# Substitutions in a nanobody against alpha-ribazole phosphatase

Target, alpha-ribazole phosphatase: MTQNATPAGATTILLIRHGETAWNAERRLQGHLDIALNAEGERQAAALGAALAGERIDLVVSSDLARARQTAEAIVRARGPHGIDRPGPQRDPQLRERCYGGFEGLLYSEIAARFPLEFAAWQARNVDAVLPPGKNQGETFRSFYERATKAILGHAARHPGQTLALVAHGGVLECAYRAALGLPLETPRDFKVHNASINRFVVEQGCLTLVSWGEIGHLRQTALDDLP

Starting nanobody, numbered sequentially: EVQLVESGGGLVQPGRSLTLSCAASGFTISGNVMGWYRQAPGKQRELVAAIYEDNAQYADSVKGRFTISRDNAKNSIYLQMNSLRPEDTALYYCALPPVEDGDYDGSGKVYWGQGTQVTVSS

All structures and binding changes here are computed predictions, not laboratory measurements.

## Trial 1

Binder D103, in CDR3, only grazes target R27. Would D103→F give a better predicted binder?

No, a far worse one, so the starting design remains the parent sequence. The variant has no reliable pose, which leaves the cause open.

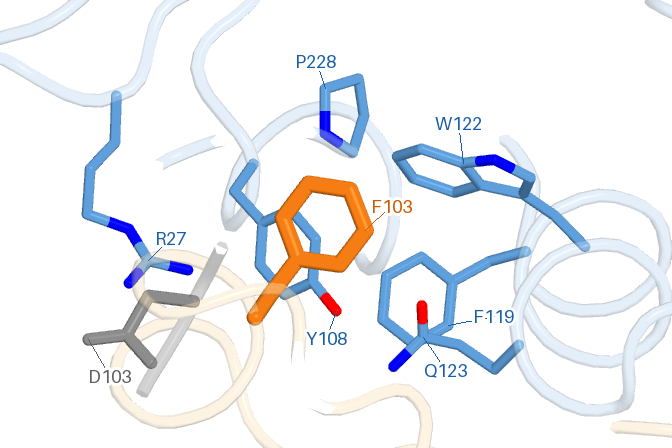
D103→F overlaid on the parent pose, with the old side chain gray, the new one orange and target residues, including R27 and Y108, blue. Each close-up shows one of several predicted models, with close polar atoms joined by dashes; the description keeps to bonds found in a majority of the models.

## Trial 2

Binder Y52, in CDR2, rests against the target's helical A112, A113 and P116. Does Y52→M do anything to binding?

Yes, it strengthens predicted binding, and the variant becomes the parent sequence. M52 touches the same residues, so a flexible, nonpolar side chain may simply fit them better than a rigid ring.

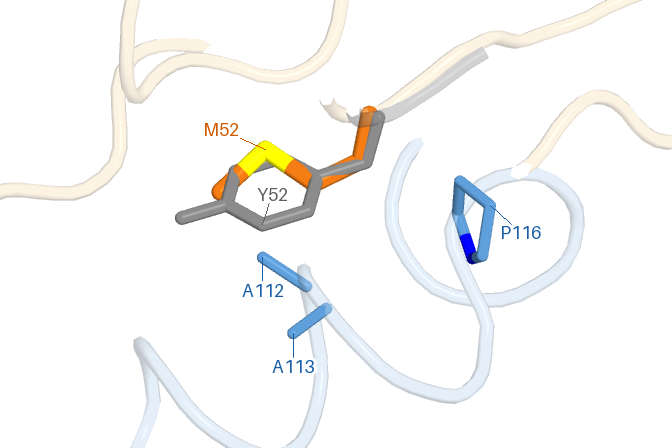
Y52→M beside target A112, A113 and P116.

## Trial 3

Binder A50, in CDR2, sits against target P116 and L117. In which direction does A50→E shift affinity?

Predicted affinity drops steeply, and A50 stays. No dependable pose emerges; glutamate probably brings too much bulk and an unpaired charge to a nonpolar contact.

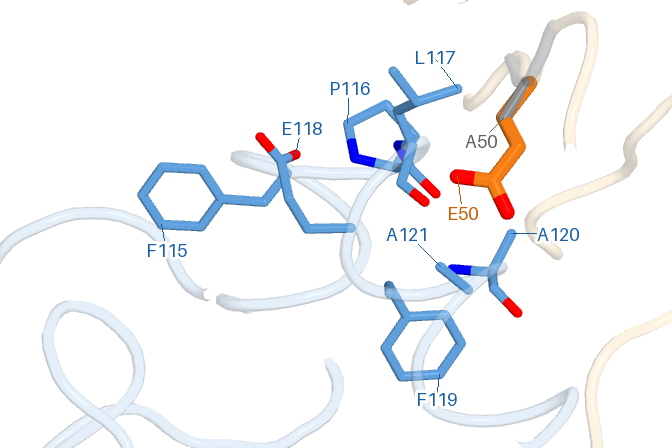
A50→E overlaid on the parent pose near target P116, L117 and A120.

## Trial 4

Binder V33, in CDR1, contacts target A112, P116 and F119, while G106, in CDR3, brushes target W122 and Q123. Would V33→T with G106→D beat the parent sequence?

Probably not: the pair is predicted to fall far short and is dropped. Its placement is uncertain. Threonine may be too polar for that patch, or aspartate may strain the loop, but the effects cannot be separated.

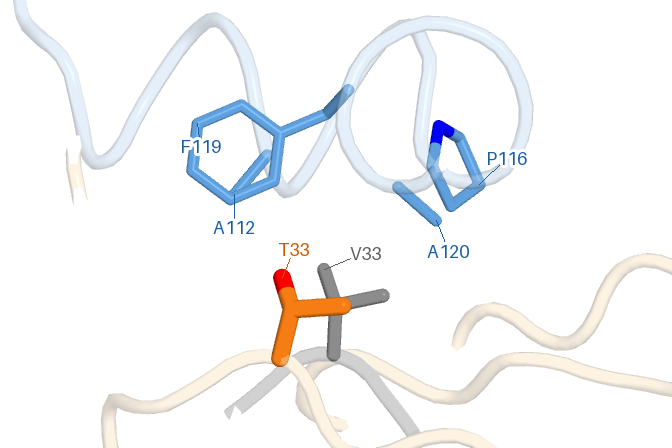
V33→T beside target A112, P116 and F119.

## Trial 5

Binder V33 lies against target A112, P116 and F119, and binder D103 now makes a backbone hydrogen bond to target Y108. With V33→L and D103→N, is binding up, down or flat?

Sharply down in the prediction, so neither is kept. There is no trustworthy pose. Leucine could crowd the helical surface, or the charge at binder position 103 could matter.

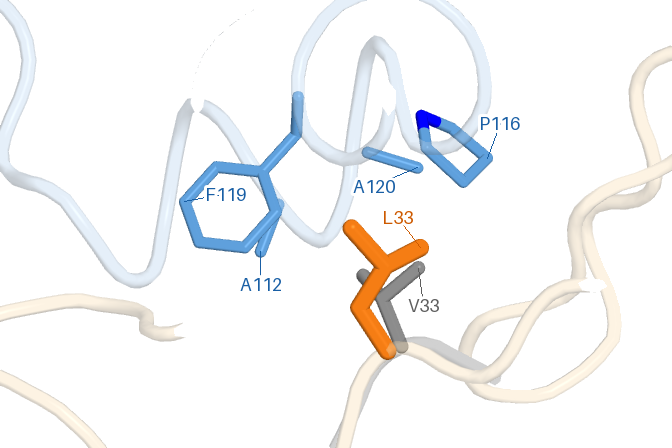
V33→L overlaid on the parent pose near target A112, P116 and F119.

## Trial 6

Binder D103 still has its backbone hydrogen bond to target Y108. With M52 now in the binder, how does D103→F stack up against the parent sequence?

It is predicted to be far behind and is discarded. The complex again cannot be modelled reliably, and M52 apparently does nothing to make the aromatic ring tolerable.

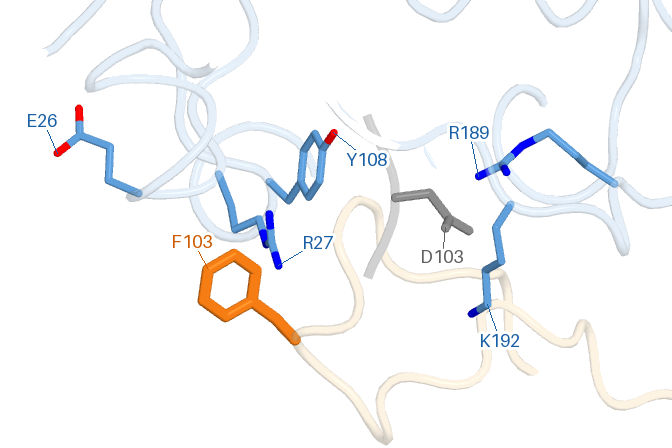
D103→F overlaid on the parent pose near target R27, Y108 and K192.

## Trial 7

Binder G108, in CDR3, makes only glancing contact with target Q123. Would G108→I give a better binder?

No, it is predicted to be worse, and glycine stays. I108 does settle against target Q123, and binder G106 gains a backbone hydrogen bond to target R189. These gains do not explain the decline; perhaps the loop needs glycine's flexibility.

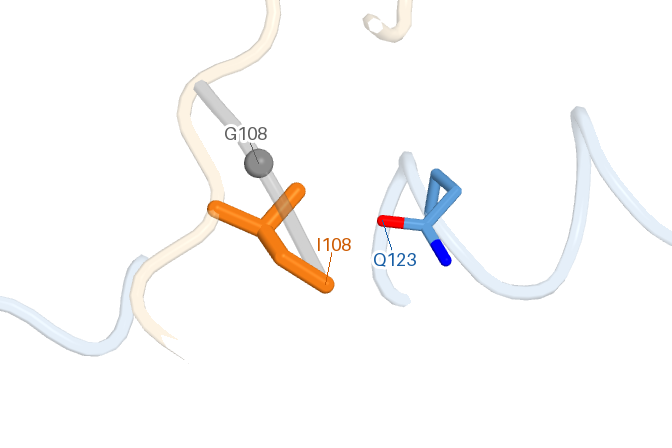
G108→I beside target Q123.

## Trial 8

The methyl group of binder A50 meets target P116 and L117. Does A50→W affect binding at all?

Yes, it greatly weakens predicted binding and is rejected. No convincing pose is found. Since both charged glutamate and largely nonpolar tryptophan fail here, lack of room is the likeliest shared cause.

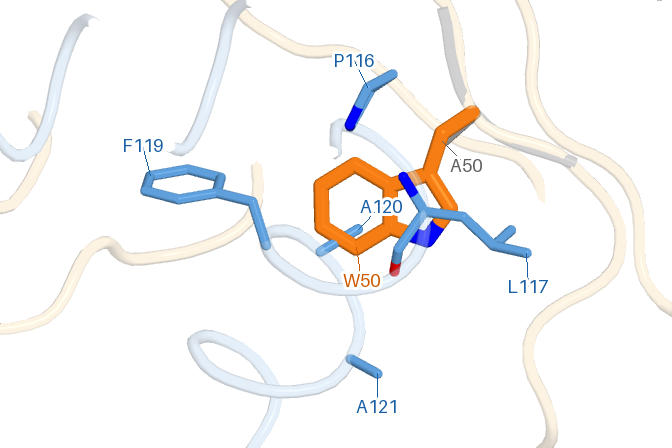
A50→W overlaid on the parent pose near target P116, L117 and A120.

## Trial 9

In CDR2, binder N55 hydrogen-bonds to the backbone of target A113 and R114 and leans on P116, while binder Y58 skims target L117. Which way does N55→D with Y58→W move affinity?

Predicted affinity falls a long way, so the parent sequence stands. The pose is unresolved. Aspartate lacks asparagine's side-chain hydrogen-bond donor, a plausible cost, although the larger tryptophan could also be responsible.

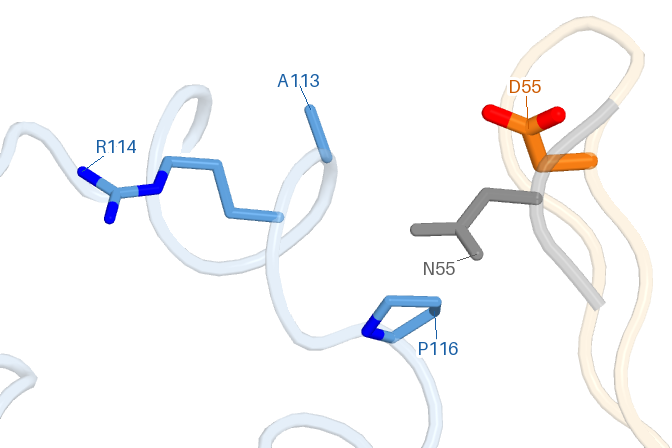
N55→D beside target A113, R114 and P116.

## Trial 10

In CDR3, binder D101 rests on target R27, and binder S107 lightly touches target Q123, R125 and R189. Would D101→E with S107→E beat the parent sequence?

Most likely, yes: predicted binding improves, and both substitutions are carried forward. In a shifted pose, binder E107 forms salt bridges with target R98 and R125 and lies against W122 and R125, though near the like-charged E174.

On the binder, E101 now only grazes target R27, Y37 gains contact with target A120, and N55 and Q57 lose their hydrogen bonds to target R114. The salt bridges probably outweigh the losses, but neither substitution is tested alone.

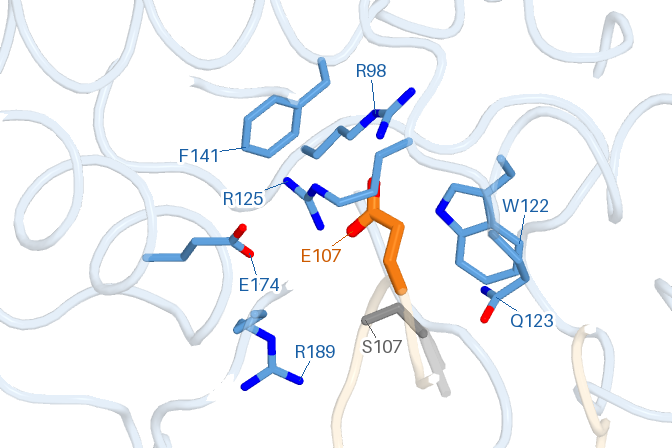
S107→E among target R98, W122, R125 and E174.

## Trial 11

In the new parent sequence, binder D103 scarcely reaches target R27. With D103→F, is binding up, down or flat?

Far down, by prediction, and D103 stays. F103 lies against target Y108, binder Q57 regains its hydrogen bond to target R114, and binder P97 and V110 pick up target A120 and A124, respectively. These contacts do not explain the drop, but the repeated result suggests this position favors a small, acidic residue.

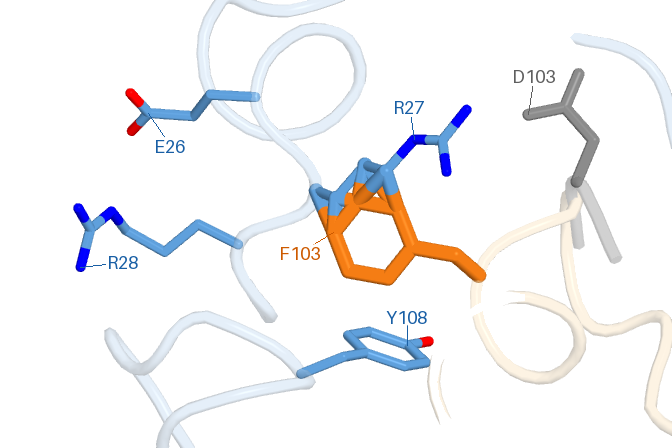
D103→F near target R27 and Y108, with the parent binder overlaid on the variant's pose.

## Trial 12

Binder N55 hydrogen-bonds to the backbone of target A113 and contacts P116. How does N55→W compare with the parent sequence?

It trails far behind in predicted binding and is set aside. No credible pose results. Both tryptophan and the earlier aspartate remove a small, neutral amide, which may be what suits the target backbone here.

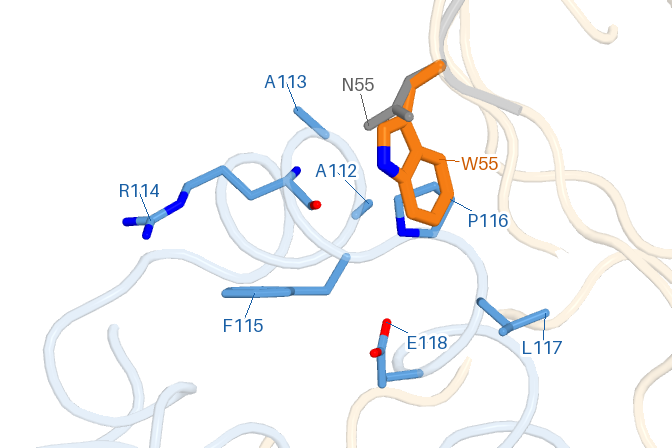
N55→W overlaid on the parent pose near target A113, R114 and P116.

## Trial 13

Binder Q57, in CDR2, lies across target P116 and L117 and hydrogen-bonds to the latter's backbone. Would Q57→F give a better binder?

No, it is expected to be much worse, so Q57 remains. The variant cannot be placed with confidence. Phenylalanine could cover nonpolar surface, but its ring cannot supply the hydrogen bond and may not fit.

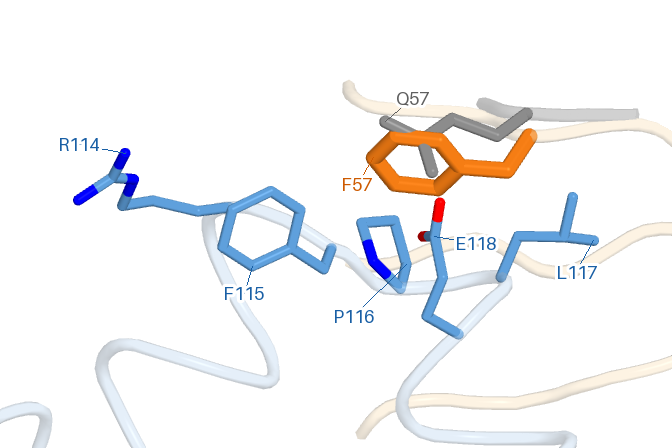
Q57→F overlaid on the parent pose near target R114, P116 and L117.

## Trial 14

Binder P97, in CDR3, touches target F119 and Q123. Does P97→F change binding?

Yes, modelled binding strengthens, and F97 joins the parent sequence. It keeps those contacts and adds target A120 and A124. Binder V99 gains target A112, while binder Y37 loses its packing against target A120. The ring probably fills space along the helix that proline leaves empty.

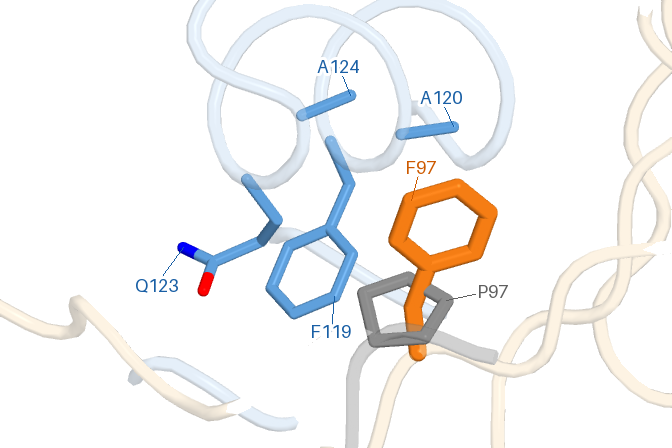
P97→F beside target F119, A120, Q123 and A124.

## Trial 15

In CDR3, binder D105 forms a salt bridge with target R17, and binder V110 contacts target Q123. In which direction does D105→Q with V110→Y shift affinity?

Neither: predicted affinity is about the same, and the parent sequence is retained. Q105 trades the salt bridge for a backbone hydrogen bond to target W122, and Y110 covers target Q123 and A124. Binder Y37 loses its hydrogen bond to target A120, and binder W112 loses contact with target A124. Gains and losses may cancel.

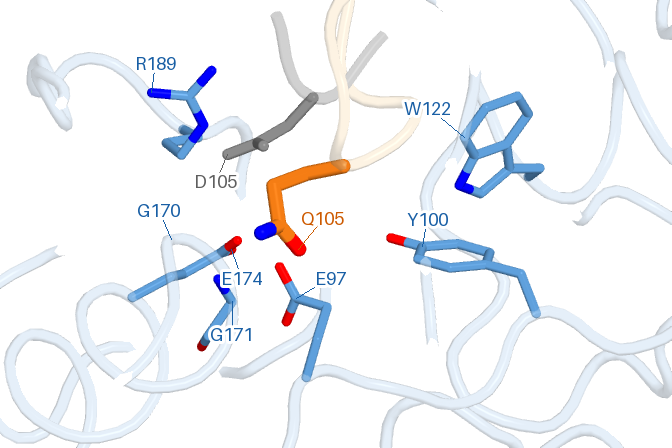
D105→Q near target W122, E174 and R189.

## What the target wants from a binder

The best design carries Y52→M, P97→F, D101→E and S107→E. Its interface is confidently modelled, and it is predicted to bind far better than the start.

Final sequence: EVQLVESGGGLVQPGRSLTLSCAASGFTISGNVMGWYRQAPGKQRELVAAIMEDNAQYADSVKGRFTISRDNAKNSIYLQMNSLRPEDTALYYCALFPVEEGDYDGEGKVYWGQGTQVTVSS

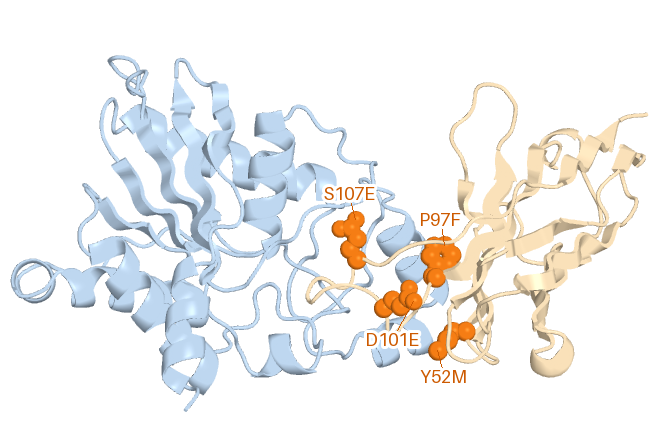
The final complex, with the target pale blue, the binder pale orange and the substituted side chains as orange spheres.

The predictions favor closely fitted nonpolar side chains against the target's helical surface from A112 to A124. On the binder, that means V33, L47 and V99, a small A50, a flexible M52 and an aromatic F97. They also favor keeping the binder's amides N55 and Q57, which, like framework Y37, hydrogen-bond to the target backbone.

In CDR3, the predictions favor acidic side chains near the target's basic ones. The final model pairs binder D103 with target K192 and binder D105 with target R17, although D105 appears replaceable alongside V110→Y. Binder E101 and E107 help as a pair, but the E107 salt bridges are absent from the final model, so that explanation remains tentative.

The predictions disfavor bulky replacements at binder position 50, aromatic rings at 55, 57 and 103, and isoleucine at 108. Substitutions at 33, 58 and 106 fare poorly too, though they are tested only in pairs. Added contacts alone do not ensure better predicted binding.